Scientist: A glycine just past the end of a helix leaves bare backbone in this site. The target is a MoaD/ThiS family protein from Candidatus Verstraetearchaeota, and the binder is a nanobody, numbered sequentially along its chain.

The target sequence: MPKVIVKFFQDFRELIGTSVAEIEIENPLEFSNFLKLLSERYQKLKPILEDFENKGSAIILINGRTPFSNSLIKGGEEIAILPMVEGG

The starting nanobody: QVQLVESGGGLVQAGGSLRLSCTASGYTDGIASMAWYRQAPGKERELVAAIIRSGRAYYADSVKGRFTISRDNTKNTVSLQMDSLKPEDTAVYYCNAPDLSDIVNYSPEFWGQGTQVTVSS

Predicted complex (target, then binder):
């Protein structure tokens, strides 16, 4: 099955307990639906990912680039999750 | 060997307050993060709050503004102050902490035995 690599930096490594996860997907899905999948897998991310669009508590990059909500996740991507720097 | 011990549960009237405490032992480098989960009868265990080493806290929407998580790194203790309690907050509350790992997809966690919180109307 296609895999997506998720890297957790700083605060999120502390919350999750590891820096890297491999997430299997059966079919391509939109970025917003991938975040829901991730939140179901990791409940500790729910308060962060639910507020992502409104409060910007995290920076999320797909292959080093800023995503759109409808960006397609197909497998083979590298997703980085980093804390937002205040005052930004 | 890591152990998490909860205390502070009990019976309280709606609108009241309780303070839960969780003390960790067996960590060599201190606690990276700690979380409180709760499980009501017939429901899945759900995240309530989490706190990381810096003191930054994260809350489920259902408890925002009513619950406050805090930590005392000198005692490896994390507390959950629960104010304005509702019958819906009735659950077994569990303390949770990860064991940091460099292994992909391997994030072992430690759990306390749980403490009952009952909020009567």
């Amino acid at each position: 099955m296609p895999k997506v690599i998720v890297k957790f930096f700083q605060d999120f490594r502390e919350l999750i307990g590891t820096s890297v996860a491999e997430i299997e997907i059966e079919n391509p899905l939109e970025f917003s639906n991938f975040l829901k999948l991730l939140s179901e897998r990791y409940q500790k991310l729910k308060p962060i990912l639910e507020d992502f669009e409104n409060k910007g508590s995290a920076i999320i990059l797909i292959n080093g680039r800023t995503p759109f909500s409808n960006s397609l996740i197909k497998g083979g991507e590298e997703i980085a999750i980093l804390p937002m720097v205040e005052g930004g | 060997q890591v152990q998490l011990v909860e205390s502070g549960g009990g019976l309280v009237q709606a609108g009241g307050s309780l303070r839960l405490s969780c003390t960790a032992s067996g960590y060599t480098d201190g606690i990276a993060s700690m979380a409180w989960y709760r499980q009501a009868p017939g429901k899945e265990r759900e995240l309530v709050a989490a706190i990381i080493r810096s003191g930054r806290a994260y809350y489920a929407d259902s408890v925002k503004g009513r619950f406050t998580i805090s930590r005392d790194n000198t005692k490896n203790t994390v507390s959950l102050q629960m104010d304005s309690l509702k019958p819906e907050d009735t659950a077994v509350y569990y303390c949770n902490a990860p064991d940091l790992s460099d292994i992909v997809n391997y994030s072992p966690e430690f759990w306390g035995q749980g403490t009952q919180v009952t909020v009567s109307s």

Colleague: Every structure and binding outcome here is computed rather than measured. Each trial is compared with the parent, the best design so far. Edited residues belong to the binder, and the residues they touch to the target.

Scientist: Arg53's backbone hydrogen-bonds to Glu14, and Ser101's to Gly17 and Thr18. Does Arg53→Asp with Ser101→Leu make a weaker or stronger partner?

Colleague: Much weaker, by prediction, and no reliable pose emerges. Aspartate may repel Glu14, though either edit could be responsible.

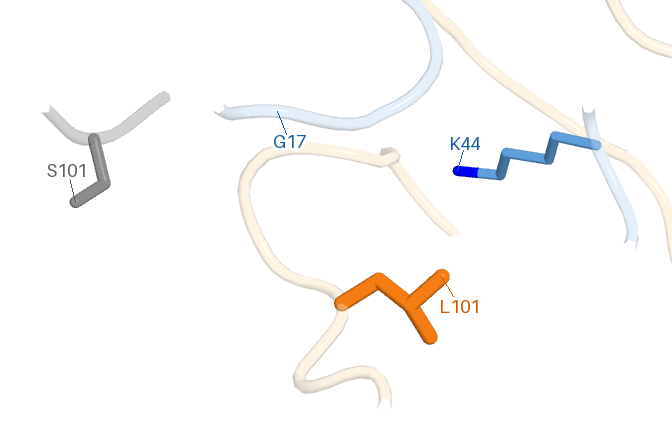
Ser101→Leu overlaid on the parent's pose, with the old side chain gray, the new orange, and target Gly17 and Lys44 blue. Each close-up shows one of several predicted models, with close polar atoms joined by dashes; the text goes by what most predictions agree on, which may be fewer bonds.

Scientist: Leu100 rests against Gly17. Is Leu100→Trp, again with Ser101→Leu, an upgrade or a downgrade?

Colleague: Neither; a predicted sideways move, so the parent stays. Tryptophan spreads across Arg13, Glu14 and Gly17, while Leu101 only grazes Gly17. Binder Asp61 and Asp102 gain polar contacts, and binder Ser107 loses its bond to target Ile16. Gains and losses may cancel.

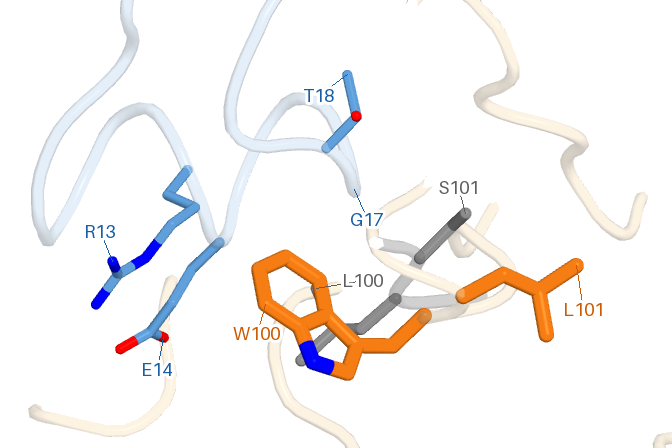
Leu100→Trp and Ser101→Leu with target Arg13, Glu14, Gly17 and Thr18.

Scientist: Ala32 touches Glu14, and Ser33 hydrogen-bonds to its backbone. Would you expect Ala32→Lys with Ser33→Arg to loosen the hold?

Colleague: Yes, the modelled hold loosens greatly, with no dependable placement. Although their charge complements Glu14, these long side chains probably lack room.

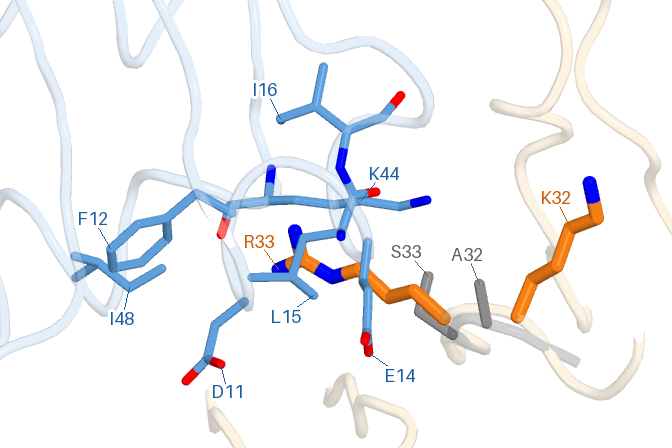
Ala32→Lys and Ser33→Arg overlaid on the parent's pose, with target Glu14, Leu15 and Lys44.

Scientist: Asn96 hydrogen-bonds to Lys44; Ser107 bonds to Ile16's backbone and touches Thr18. Would Asn96→Ala with Ser107→Asn hurt binding?

Colleague: Yes, it's predicted to hurt badly, and the pose becomes uncertain. Alanine's side chain cannot accept lysine's hydrogen bond, and asparagine may overshoot serine's short reach.

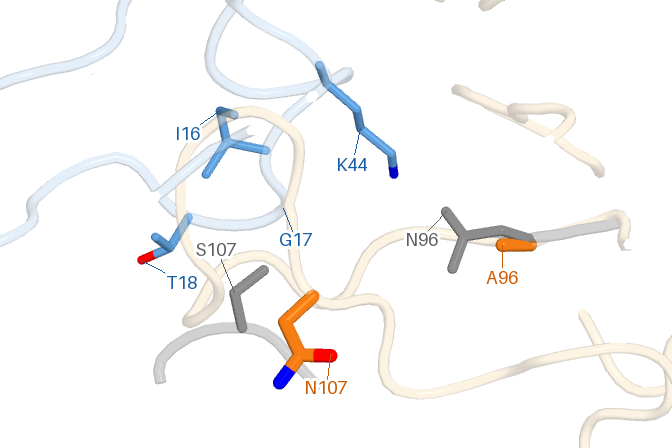
Asn96→Ala and Ser107→Asn overlaid near target Ile16, Thr18 and Lys44.

Scientist: Glu109 just brushes Lys44. Would Glu109→Ala, with Ser107→Val beside Ile16, bind less well than the parent?

Colleague: Yes, far less well in the prediction, which finds no convincing complex. Losing serine's hydroxyl or the negative charge near Lys44 could each contribute.

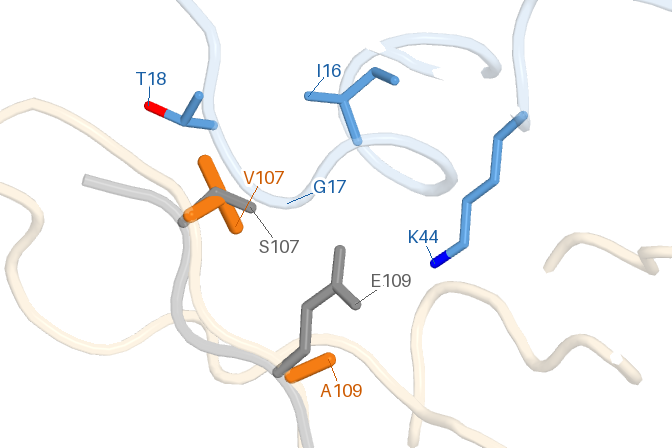
Ser107→Val and Glu109→Ala overlaid near target Ile16, Thr18 and Lys44.

Scientist: Ser33 and Ser101 both bond to target backbone. Ser33→Arg with Ser101→Arg: keep or toss?

Colleague: Toss; computed binding worsens sharply, with no settled pose. Arg33 appears in another failure, which suggests crowding without isolating it.

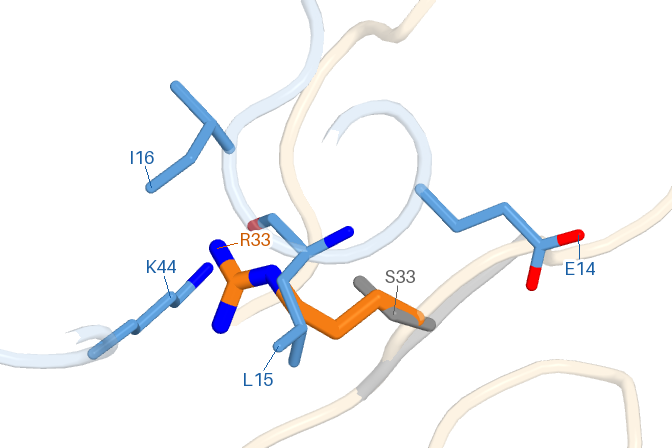
Ser33→Arg overlaid near target Glu14, Leu15, Ile16 and Lys44.

Scientist: Ile52 lies against Asp11, Glu14 and Leu15. Does Ile52→His, with Ser107→Asn at the Ile16 contact, make a weaker or stronger partner?

Colleague: Much weaker, it appears from the model, which cannot place it reliably. A polar ring may fit this helix face poorly, but Asn107 is also suspect.

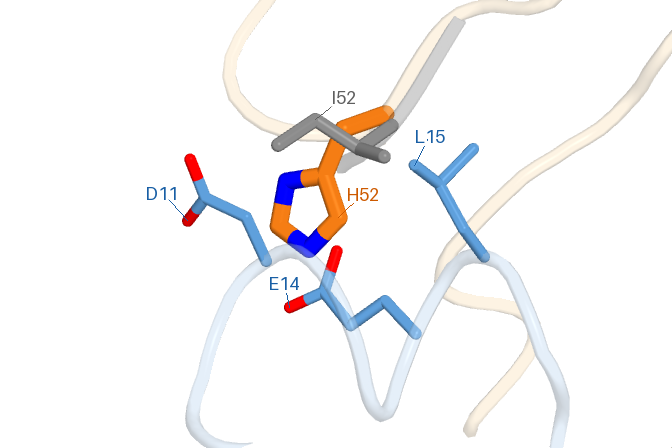
Ile52→His overlaid near target Asp11, Glu14 and Leu15.

Scientist: Asn105 pairs backbones with Val20, touches Ala21 and bonds to Glu22's backbone. Is Asn105→Leu, with Ala32→Phe beside Glu14, an upgrade or a downgrade?

Colleague: A large predicted downgrade, without a trustworthy pose. Leucine could keep the backbone pairing but offers no side-chain hydrogen bond, and phenylalanine may crowd the helix.

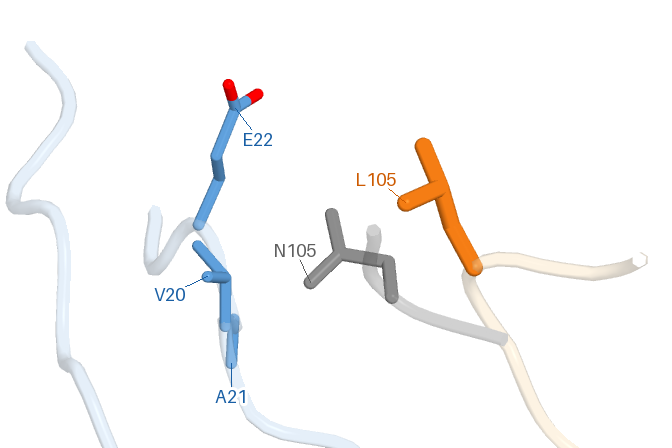
Asn105→Leu overlaid near target Val20, Ala21 and Glu22.

Scientist: Tyr59 grazes Pro47, while Ile52 covers Leu15. Would you expect Ile52→Arg with Tyr59→Met to loosen the hold?

Colleague: Yes, severely in the prediction, leaving the arrangement unresolved. Despite the nearby acids, position 52 may need nonpolar packing more than positive charge.

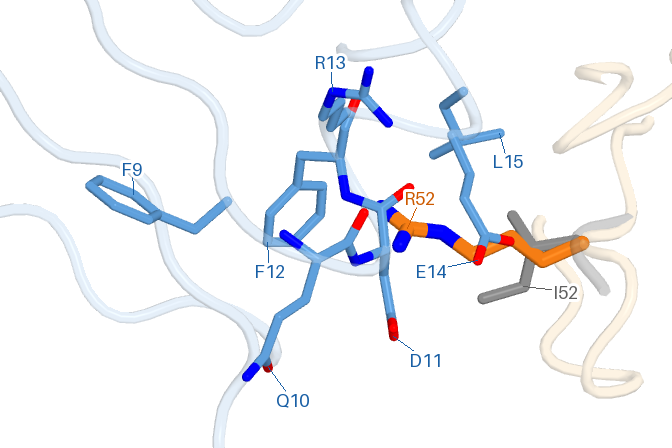
Ile52→Arg overlaid near target Asp11, Glu14 and Leu15.

Scientist: Arg53 bonds to Glu14, and Ser107 to Ile16. Would Arg53→Met with Ser107→Leu hurt how the binder sticks?

Colleague: Yes, it's expected to hurt greatly, and no clear pose survives. Removing a charge near Glu14, or pressing a greasy group against polar backbone, could explain it.

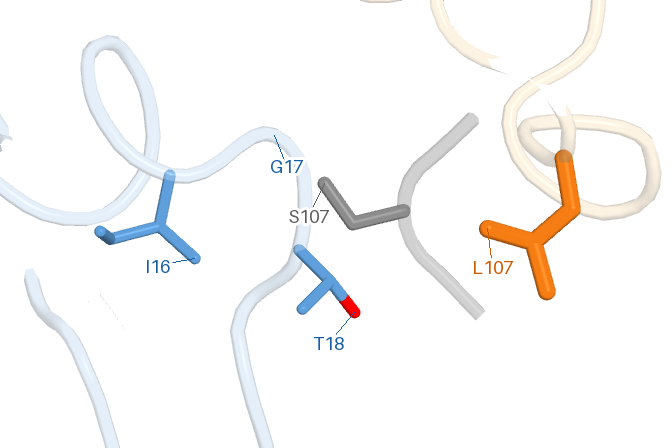
Ser107→Leu overlaid near target Ile16, Gly17 and Thr18.

Scientist: Arg56 forms a salt bridge with Asp11, and Asp102 with Arg13. Would Arg56→Tyr with Asp102→Glu bind less well?

Colleague: Yes, far less well as modelled, and its placement is doubtful. Glutamate preserves the charge while tyrosine does not, so losing the Asp11 bridge seems the likelier cause.

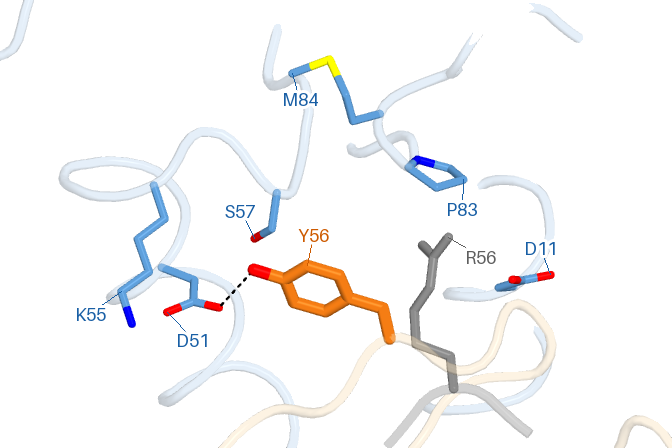
Arg56→Tyr with target Asp11, Asp51, Lys55, Ser57, Pro83 and Met84.

Scientist: Tyr58 contacts Pro47 and Ile48 and shares Leu15 with binder Ile52. Ile52→Leu with Tyr58→Met: keep or toss?

Colleague: Toss; predicted binding falls steeply, with no credible pose. Both replacements are hydrophobic, so this patch probably demands a particular shape too.

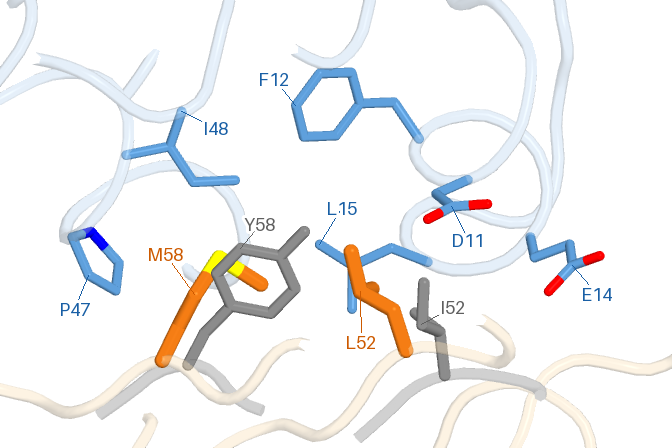
Ile52→Leu and Tyr58→Met with target Asp11, Leu15, Pro47 and Ile48.

Scientist: Val104 sits against Val20 and Glu22, and Tyr59 skims Pro47. Does Tyr59→Arg with Val104→Trp make a weaker or stronger partner?

Colleague: Much weaker, by prediction. Arg59 still skims Pro47, but tryptophan hardly meets Thr18 and Val20. Binder Ser101 loses its backbone bonds and binder Asp102 its salt bridge, suggesting that the bulky ring displaces their loop, CDR3.

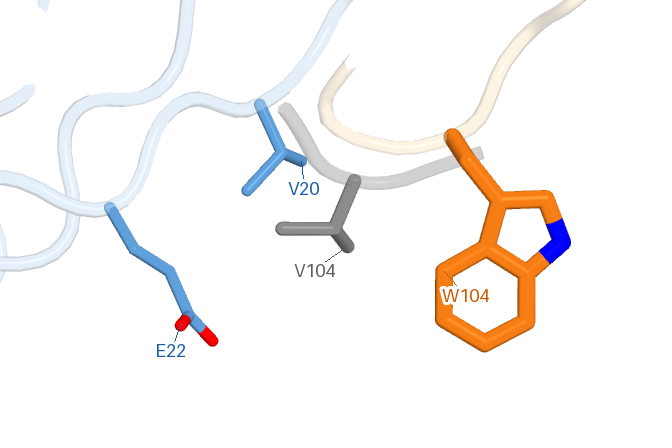
Val104→Trp with target Val20 and Glu22.

Scientist: Ser101 bonds to Gly17 and Thr18, and Val104 leans on the target strand. Is Ser101→Thr with Val104→Pro an upgrade or a downgrade?

Colleague: A predicted upgrade, and the new parent. Thr101 keeps only the Gly17 bond, and Pro104 rests on Val20. Binder Asp102 gains a backbone bond to Gly17 and packing against Arg13, and binder Arg56 packs against Asp11, though binder Ser107 loses its Ile16 bond. Both replacements restrict backbone motion, which may steady the loop.

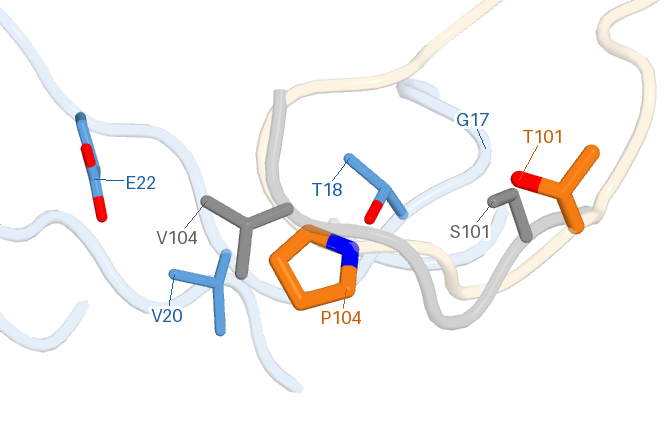
Ser101→Thr and Val104→Pro with target Gly17, Thr18, Val20 and Glu22.

Scientist: In this parent, Ser33 bonds to Glu14 and touches Leu15, while Asn96 bonds to Lys44. Would you expect Ser33→Leu with Asn96→His to loosen the hold?

Colleague: Yes, the computed hold loosens drastically, with no secure pose. Leucine lacks the hydroxyl, and both larger side chains may crowd the space around Lys44.

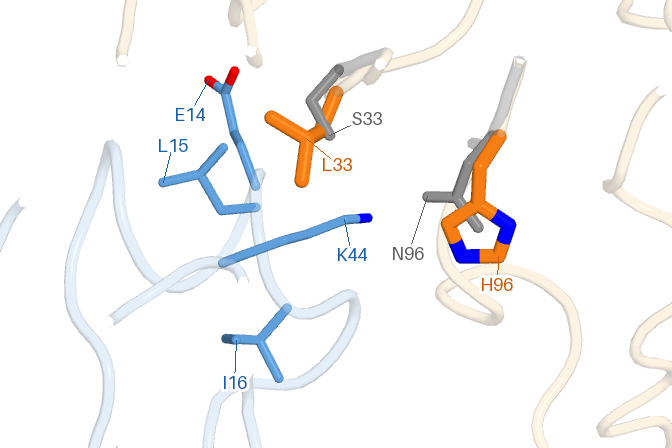
Ser33→Leu and Asn96→His overlaid near target Glu14, Leu15 and Lys44.

Scientist: Asp99 scarcely reaches Gly17; Leu100 lies against Arg13 and Gly17. Would Asp99→Leu with Leu100→Glu hurt binding?

Colleague: No, it's predicted to help, actually, so both carry forward. Glu100 forms a salt bridge with Arg13, a plausible source of the gain, while Leu99 remains marginal. Binder Thr101 and Ser107 recover bonds to Thr18 and Ile16, as binder Asp102 gives up packing and hydrogen bonds.

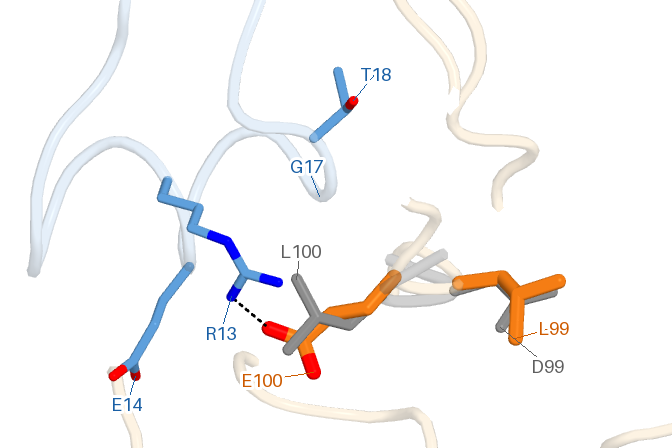
Asp99→Leu and Leu100→Glu with target Arg13, Glu14, Gly17 and Thr18.

Scientist: Ser33 still bonds to Glu14 and touches Leu15, and Pro98 contacts Gly17. Would Ser33→Thr with Pro98→Ala bind less well than the parent?

Colleague: No, it's expected to bind better, and becomes the parent. Thr33 bonds to the backbones of Glu14 and Leu15 and nestles against Leu15 and Lys44; Ala98 only brushes Lys44. Binder Tyr58 loses its Asp11 contacts, and binder Thr101 its Thr18 bond. Threonine may fill a small gap while keeping the hydroxyl, though alanine could contribute.

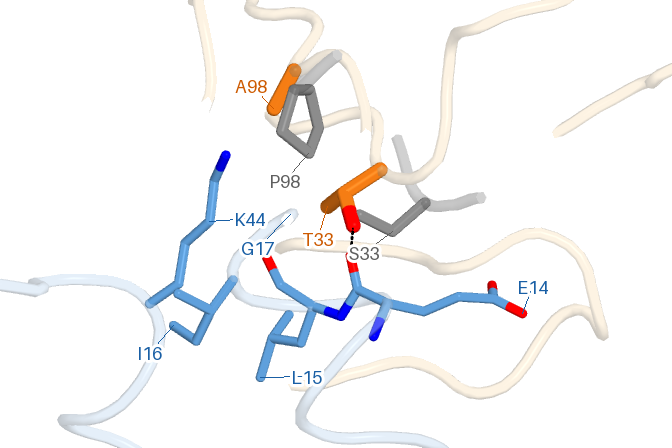
Ser33→Thr and Pro98→Ala with target Glu14, Leu15, Gly17 and Lys44.

Scientist: Asn105 runs along Val20 to Glu22; Ser107 bonds to Ile16 and touches Gly17. Asn105→Ser with Ser107→Arg: keep or toss?

Colleague: Toss; modelled binding is far worse. Ser105 keeps the hydrogen bonds but loses the packing. Arg107 trades its bond for contact with Ile16 and Tyr42, bringing probably repulsive charge near Lys44. That lysine now packs against binder Ala50 and leaves binder Tyr37.

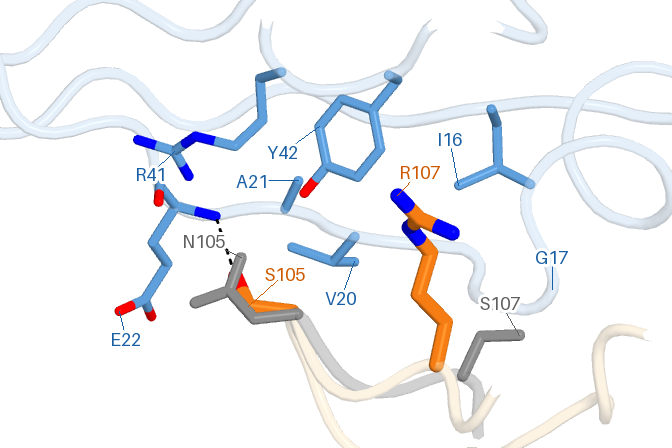
Asn105→Ser and Ser107→Arg with target Ile16, Val20, Glu22 and Tyr42.

Scientist: Which design comes out best?

Colleague: The one carrying Ser33→Thr, Pro98→Ala, Asp99→Leu, Leu100→Glu, Ser101→Thr and Val104→Pro. It is predicted to bind far better than the start, with a confidently modelled interface.

Its sequence: QVQLVESGGGLVQAGGSLRLSCTASGYTDGIATMAWYRQAPGKERELVAAIIRSGRAYYADSVKGRFTISRDNTKNTVSLQMDSLKPEDTAVYYCNAALETDIPNYSPEFWGQGTQVTVSS

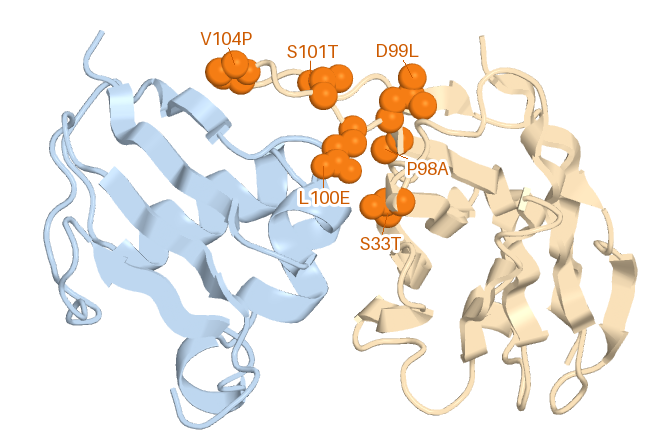
The final complex, with the target pale blue, the binder pale orange and the changed side chains as orange spheres.

Scientist: What does this target want from a binder?

Colleague: The predictions favor a CDR3 that follows the target from Ile16 to Glu22, hydrogen-bonding through binder Thr101, Ile103, Asn105 and Ser107, with compact Pro104 against target Val20. They favor a small hydroxyl side chain at binder position 33, and the shapes of binder Ile52 and Tyr58 over target Leu15.

Charges should be complementary: binder Arg53, Arg56, Glu100 and Glu109 meet target Glu14, Asp11, Arg13 and Lys44, respectively. That lysine also takes a hydrogen bond from binder Asn96 and packing from framework Tyr37 and Leu47.

Because the edits come in pairs, single-position lessons remain inferences. Still, the predictions argue against bulk at binder positions 32, 33, 104 and 107, reshaping 52 and 58, and removing the positive charges that face the target's acidic helix.